# Sequence changes in a nanobody against a bacterial transposase

The target is a transposase from Bacteria, possibly a single domain of it; transposases are enzymes that move segments of DNA. The binder is a nanobody of 126 residues. Both chains are numbered sequentially from their first residue.

Target sequence: MSKYDNMIERNRKVSEEKISRAKSAIREMIEDEEKVTIPKLMKKTGLSRGFFYKNATVRKEIDRALDLQAGMVDSKRKILDLAMENRIELLEKTIKELKKENMELKQQNEKQQKLLNKRNLSILKS

Starting nanobody sequence: QVQLVESGGGSVQAGGSLRLSCAASGNVEDIQLLGWFRQAPGKEREGVAALSKWFRSTYYADSVKGRFTVSLDNAKNTVYLQMNSLKPEDTALYYCAADESLLPLGWQSSKNYAYWGQGTQVTVSA

Predicted starting complex, target first:
């Protein structure tokens, strides 16, 4: 393994560690309902302004984290609304099925109770 | 720190067009959210349009969708509001606003913007 190859691998690991630290800071800020700003990220992570603005790989990973973690840009609201409508429809189907099963079980319970009453009455006459 | 100067306001007949400009100066490198607000006499200030630099996305109030377009000339640090098909109801003092937040959530709320211009008057006669 050449010195050049070792330097490339060390640089890649350092970059990955910095990206992970930035993503963790963003997640924490969103959970704490703080504004996510570059100056705050620099302060929380110790990373440079250039790290956040000039590294295309970093930019893409941070964009993805913001999009996934912070929730919705208005343009993506339609996808979330559709997903929620689908979940509501599924739950309504489940409720309907459970209500039907509950009704059938109630009817069975009533029939069994009538049979028990009939048997108890027969015992008393005997 | 950040100064915003609006220009391009004026008087126009209904159905006309105006293009507002907002020149940003000072420490503008961390500005990520740019908004346009308006305030008619006796009314509360309302969010009209916004642009997120980070997500490269634009947002509009329902009352102006299809008529107004926000855009950015990043080289000039100037944000524009193209107002077409103007109505008397669009008459207001128009403000430019800016903030460092990466997330455009709450773009319509004036409380989410740290920097403000002095405003430029738009008057639309019937």
């Amino acid at each position: 393994m050449s010195k050049y190859d070792n330097m490339i691998e060390r640089n890649r690991k350092v970059s990955e560690e910095k990206i992970s630290r930035a993503k963790s800071a963003i997640r924490e800020m969103i959970e704490d309902e703080e504004k996510v700003t570059i100056p705050k990220l620099m302060k929380k992570t110790g990373l440079s302004r250039g790290f956040f603005y000039k590294n295309a790989t970093v930019r893409k990973e941070i964009d993805r984290a913001l999009d996934l973690q912070a929730g919705m840009v208005d343009s993506k609201r339609k996808i979330l609304d559709l997903a929620m409508e689908n979940r509501i429809e599924l739950l309504e189907k489940t409720i309907k099925e459970l209500k039907k099963e509950n009704m059938e079980l109630k009817q069975q319970n009533e029939k069994q109770q009538k049979l028990l009453n009939k048997r108890n009455l027969s015992i008393l006459k005997s | 720190q950040v100064q915003l100067v609006e220009s391009g306001g004026g008087s126009v007949q209904a159905g006309g067009s105006l293009r507002l400009s907002c020149a940003a100066s000072g420490n503008v490198e961390d500005i990520q959210l740019l908004g346009w607000f308006r305030q008619a006499p006796g009314k509360e200030r309302e969010g009209v349009a916004a642009l997120s630099k980070w997500f490269r996305s634009t947002y509009y109030a329902d009352s102006v969708k299809g008529r107004f377009t926000v855009s950015l000339d990043n080289a000039k640090n100037t944000v524009y509001l193209q107002m077409n098909s103007l109505k008397p109801e669009d008459t207001a003092l128009y403000y430019c606003a800016a903030d460092e937040s990466l997330l455009p959530l709450g773009w319509q709320s004036s409380k989410n913007y740290a920097y403000w211009g002095q405003g430029t008057q738009v008057t639309v006669s019937a």

The target surface considered here is mostly helical. Its helices contribute I38, P39, R49, F52, Y53, R59, I62, D63, L66, Q69, A70, D74 and R77, and a loop adds K35, V36 and T37. It therefore mixes greasy and aromatic patches with charges of both signs. The starting nanobody has no placement on this surface that can be trusted. Structures and outcomes alike are model predictions, and no experiment has tested them.

Each mutant below is made from the parent sequence, meaning the best design at that point, and is compared with it.

## 1. D99N

This mutant replaces the acidic D99 of the binder's CDR3 with N, its neutral, similarly sized counterpart. Computed binding goes down, and the parent sequence keeps D99. Neither side chain has a reliable position against the target, so the contacts do not explain the drop. The change does remove a negative charge, which may matter near a surface that carries lysine and arginine.

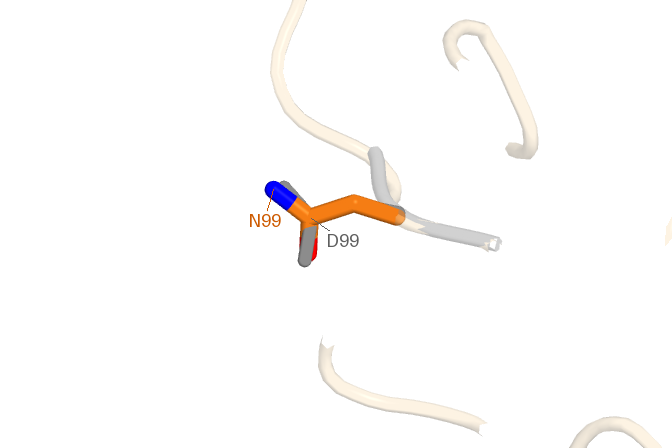
Close-up of D99N, with the old side chain in gray and the new one in orange; target residues are colored blue in these views, but none is close enough to be drawn. In every panel, a dashed line is a polar contact in that particular model; the description keeps to bonds found in a majority of the models.

## 2. W54Y

In the binder's CDR2, W54 becomes Y, a smaller aromatic residue with a hydroxyl group. The change lowers computed binding, so W54 stays. With no dependable pose before or after, no particular contact can be blamed. One possible reason is the loss of aromatic surface.

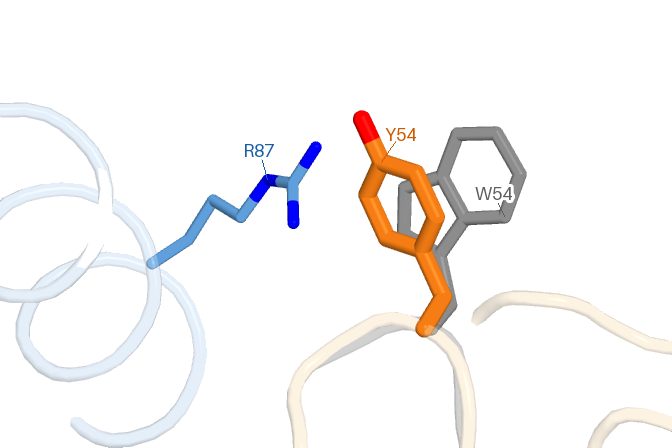
Close-up of W54Y, with target R87 drawn.

## 3. L103V

Here L103, in the binder's CDR3, is shortened to V. Computed binding stays about level, and the parent sequence is retained. The old side chain has no settled partner, whereas V103 rests against target L66. Both residues are greasy, which may be why the exchange makes so little difference.

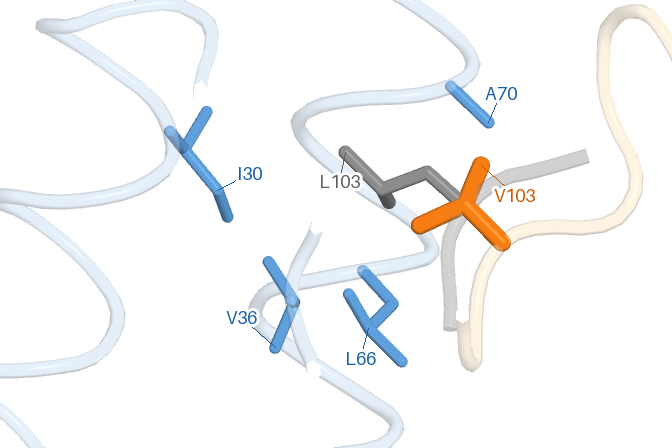
Close-up of L103V, with target I30, V36, L66 and A70 drawn.

## 4. S101L with L105G

Two CDR3 changes are made together: the small, polar S101 becomes the bulky L, and L105 loses its side chain by becoming G. The pair sends computed binding down and is dropped. Neither position has a reliable contact in either model, and the test cannot say which change does the harm.

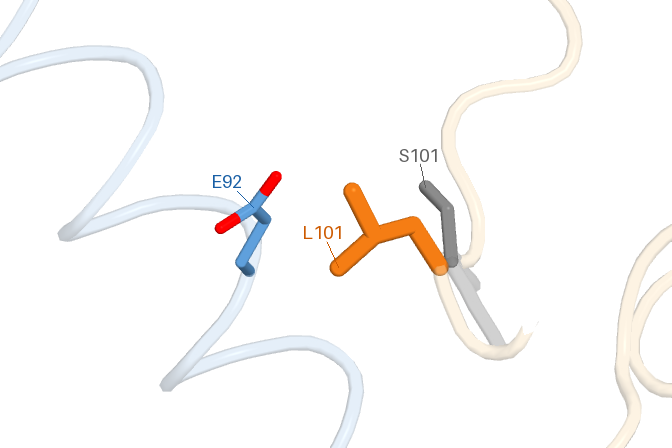
Close-up of S101L, with target E92 drawn.

## 5. W54Y with R56W

The W54Y change returns, now joined in CDR2 by R56W, which swaps a positive charge for a large aromatic ring. Once more computed binding falls, and the parent sequence is unchanged. An added tryptophan at 56 does not make up for the one removed at 54. Beyond that, the unsettled poses offer no explanation.

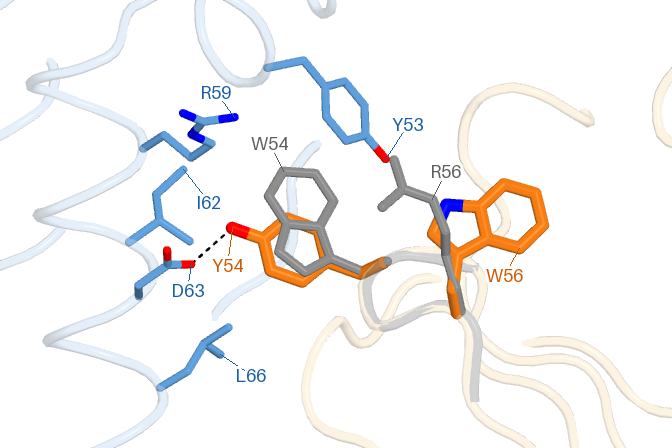
Close-up of W54Y and R56W, with target Y53, R59, I62, D63 and L66 drawn.

## 6. S57I with D99E

This mutant pairs S57I in CDR2, polar to greasy, with D99E in CDR3, which keeps the acid but lengthens its side chain. Computed binding is worse, and neither change is carried forward. No contact is dependable at either position. The result therefore leaves open whether the longer acid, the isoleucine or both are at fault.

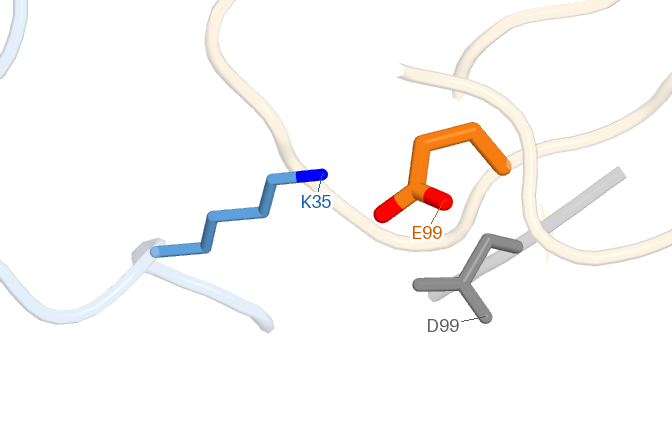
Close-up of D99E, with target K35 drawn.

## 7. R56L with P104D

R56 in CDR2 becomes the uncharged L, while P104 in CDR3 becomes the acidic D. Together they reduce computed binding, and the parent sequence stands. Again there is no trustworthy contact to compare, so the cause remains unknown and cannot be assigned to one position.

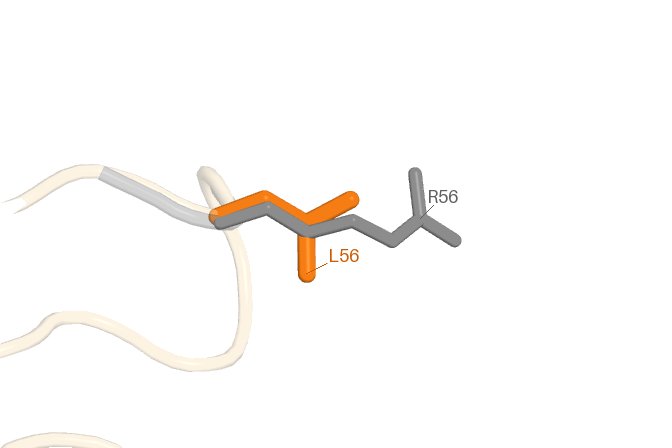
Close-up of R56L, with no target residue close enough to be drawn.

## 8. Q32E with F55Y

In CDR1, the neutral Q32 becomes the acidic E; in CDR2, F55 gains a hydroxyl group by becoming Y. Computed binding goes up by a large margin, and this mutant becomes the new parent sequence. Neither position had a dependable contact before. Now E32 hydrogen-bonds to target Y53 and lies against it, while Y55 packs on target L66. Both changes plausibly help, but the pair does not show how the gain divides between them.

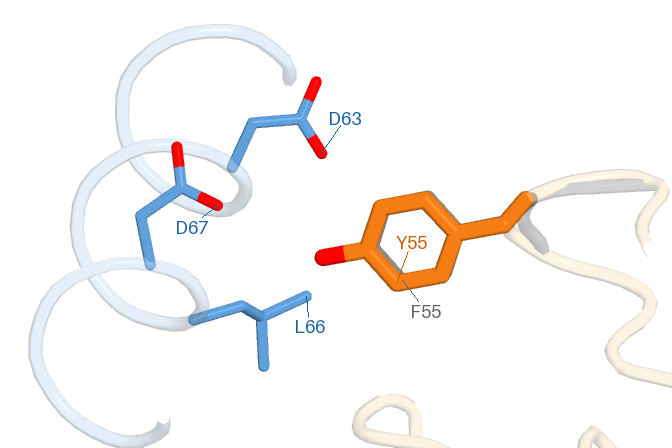
Close-up of F55Y, with target D63, L66 and D67 drawn.

## 9. D99A with S101G

Two CDR3 side chains are cut back: D99 to A and S101 to G. Computed binding drops sharply, and both originals stay. In the parent sequence, D99 forms a salt bridge with target K35, and S101 lies against the same lysine. Neither replacement has a reliable contact. Losing the attraction between opposite charges is a likely part of the cost, though the share due to S101G is not separated.

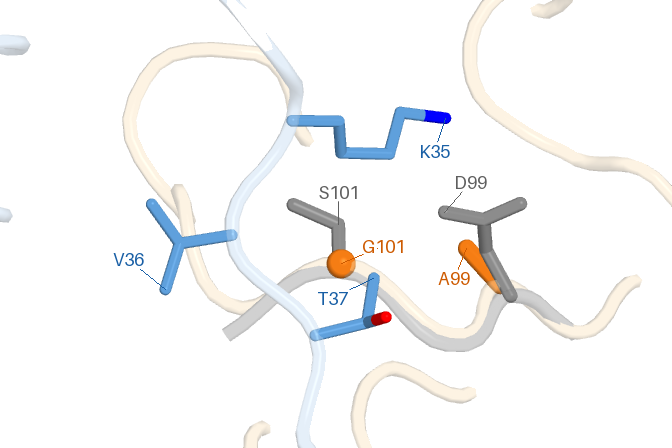
Close-up of D99A and S101G, with target K35, V36 and T37 drawn.

## 10. E32F

The acidic E32 in CDR1 is exchanged for the aromatic F. This lowers computed binding, so E32 is kept. F32 still packs on target Y53 and also reaches I38, but it cannot make the hydrogen bond that E32 makes to Y53. Nearby, binder residues E29 (through its backbone) and D30 gain hydrogen bonds to Y53, and W54 trades packing on Y53 for packing on D63. The extra greasy contact apparently does not repay the lost polar one.

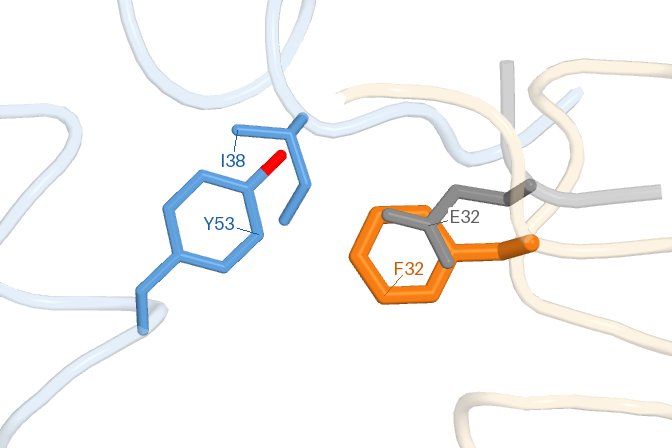
Close-up of E32F, with target I38 and Y53 drawn.

## 11. L103E

L103 in CDR3 becomes the negatively charged E. Computed binding is essentially unchanged, and the parent sequence keeps L103. The leucine packs on target L66 and Q69; the glutamate gives that up and sits near target D67, where like charges should repel. Elsewhere, W54 gains packing on F52 and Y55 a hydrogen bond to D63, while S101 and L102 lose contacts with K35 and V36. These gains and losses may roughly cancel.

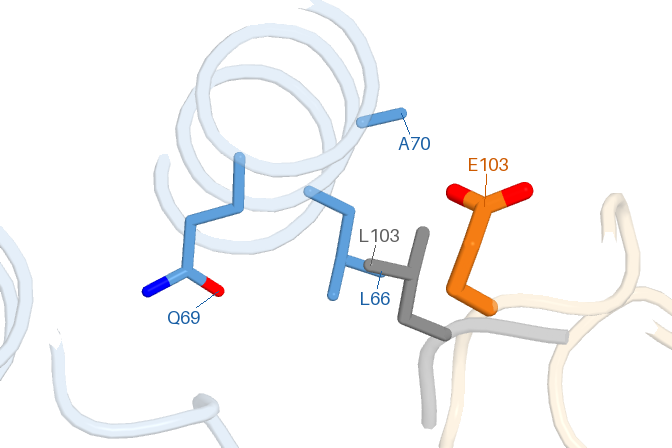
Close-up of L103E, with target L66, Q69 and A70 drawn.

## 12. L103Q

The same leucine is now replaced by Q, which is polar but uncharged. Computed binding goes up, and Q103 enters the parent sequence. The packing of L103 on target L66 and Q69 gives way to a hydrogen bond from the Q103 side chain to the backbone of L66. Glutamine is close to glutamate in size but brings no negative charge near D67, which may be why it fares better here.

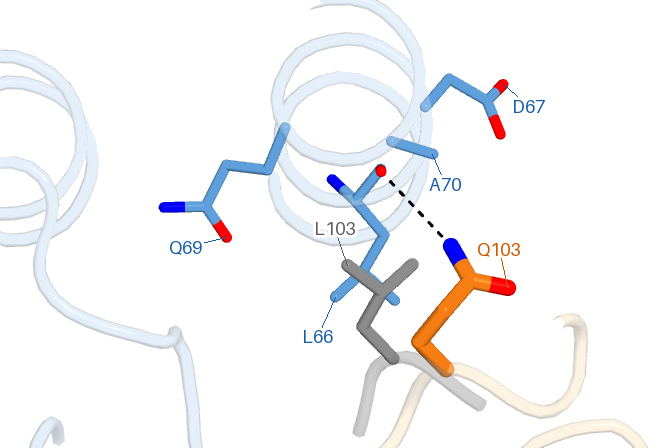
Close-up of L103Q, with target L66, D67, Q69 and A70 drawn.

## 13. L105R

Still in CDR3, L105 becomes the long, positively charged R. Computed binding improves, and the change is carried forward. L105 packs on target A70; R105 keeps that contact and adds a salt bridge with target D74, a sensible pairing of opposite charges. W54, Y55 and Q103 also gain packing, on F52, D63 and A70 respectively.

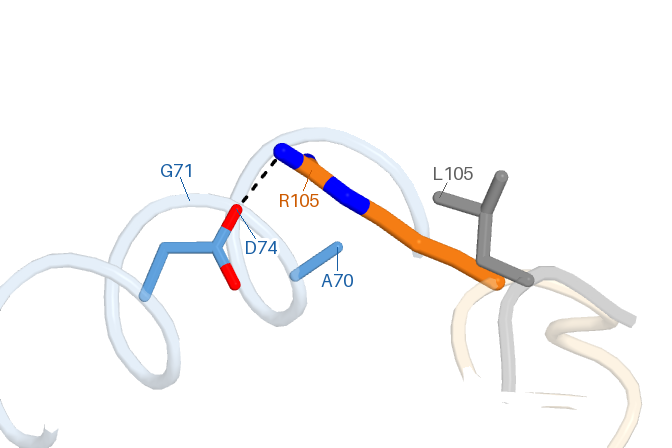
Close-up of L105R, with target A70, G71 and D74 drawn.

## 14. E32L with K53R

E32 in CDR1 becomes the greasy L, and K53 in CDR2 becomes R, keeping its positive charge. Computed binding falls steeply, and the parent sequence is untouched. L32 still packs on target Y53 but loses the hydrogen bond. The binder's K53 has only a marginal contact with that tyrosine, and R53 has no lasting one. E29, W54 and Y55 also lose contacts, to R49, F52 and L66. The missing polar contact at 32 is a reasonable suspect, but K53R is not tested alone.

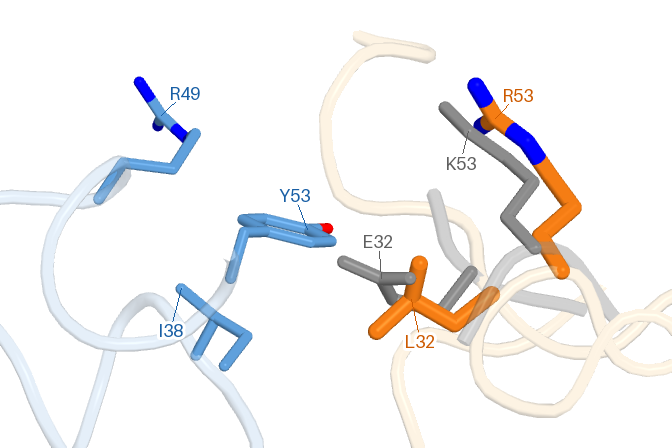
Close-up of E32L and K53R, with target I38, R49 and Y53 drawn.

## 15. Y55I with L102I

Y55 in CDR2 loses its aromatic ring by becoming I, while L102 in CDR3 changes to I, a greasy residue of the same size but different shape. The pair causes a large fall in computed binding and is discarded. Y55 hydrogen-bonds to target D63 and packs on D63 and L66; I55 keeps only a faint contact with D63. I102, by contrast, still packs on I38 and L66 and adds V36. The visible loss is thus at position 55, although the two changes are not separated.

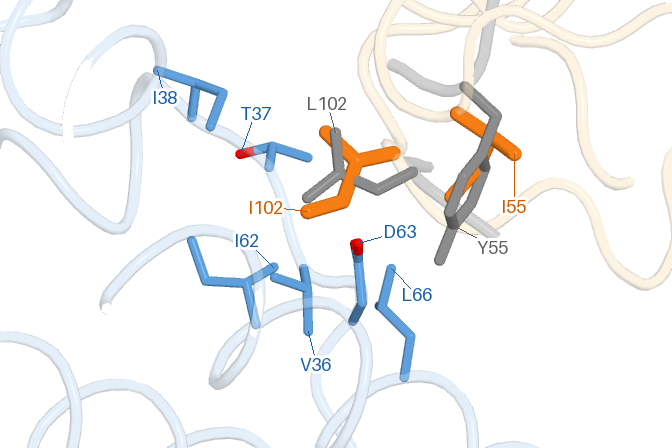
Close-up of Y55I and L102I, with target V36, T37, I38, I62, D63 and L66 drawn.

## 16. L34V with Y55F

L34 in CDR1 is trimmed to V, and Y55 in CDR2 loses its hydroxyl group by returning to F. Computed binding goes up, and both changes are adopted. Residue 34 has no steady contact with the target in either form. F55 gives up the hydrogen bond to target D63 but still packs on D63 and L66, which suggests that the ring matters more than the hydroxyl. How much L34V contributes is unknown.

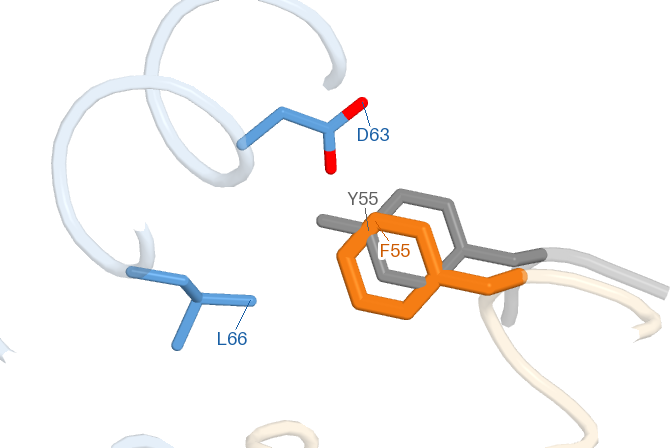
Close-up of Y55F, with target D63 and L66 drawn.

## The final design

The last mutant is the best design overall, with computed binding far above the start. It differs from the starting nanobody by Q32E, L34V, L103Q and L105R; position 55 is phenylalanine again.

Final nanobody sequence: QVQLVESGGGSVQAGGSLRLSCAASGNVEDIELVGWFRQAPGKEREGVAALSKWFRSTYYADSVKGRFTVSLDNAKNTVYLQMNSLKPEDTALYYCAADESLQPRGWQSSKNYAYWGQGTQVTVSA

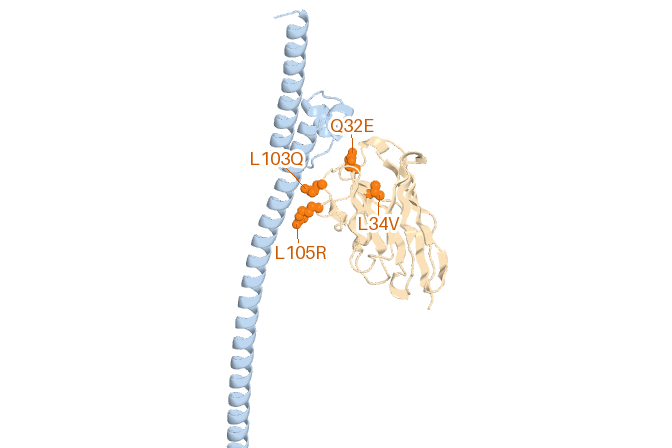
The whole final complex, with the target in pale blue, the binder in pale orange and the side chains that differ from the start as orange spheres.

## What this target wants from a binder

The predictions favor a binder that matches the target's charges at the edges and places aromatic and greasy side chains between them. At the loop end, an acid at 99 suits target K35: every replacement tried there does worse, though only D99N is tested alone. At the other end, arginine at 105 can pair with target D74.

In CDR1, glutamate at 32 is favored for its hydrogen bond to target Y53; phenylalanine does worse, as does leucine in a paired test. In CDR2, tryptophan at 54 lies against I38, Y53, R59 and I62 in the final model, and tyrosine is a poorer substitute. Position 55 appears to need an aromatic ring against D63 and L66, with or without a hydroxyl group. In CDR3, leucine at 102 packs on V36, I38 and L66, while 103 favors a neutral polar side chain that can reach the backbone of L66.

What to avoid, on these predictions, is losing the acid at 99 or 32, adding a negative charge near target D67, or replacing the ring at 55 with a branched greasy residue. The last of these rests on a paired test and is less certain.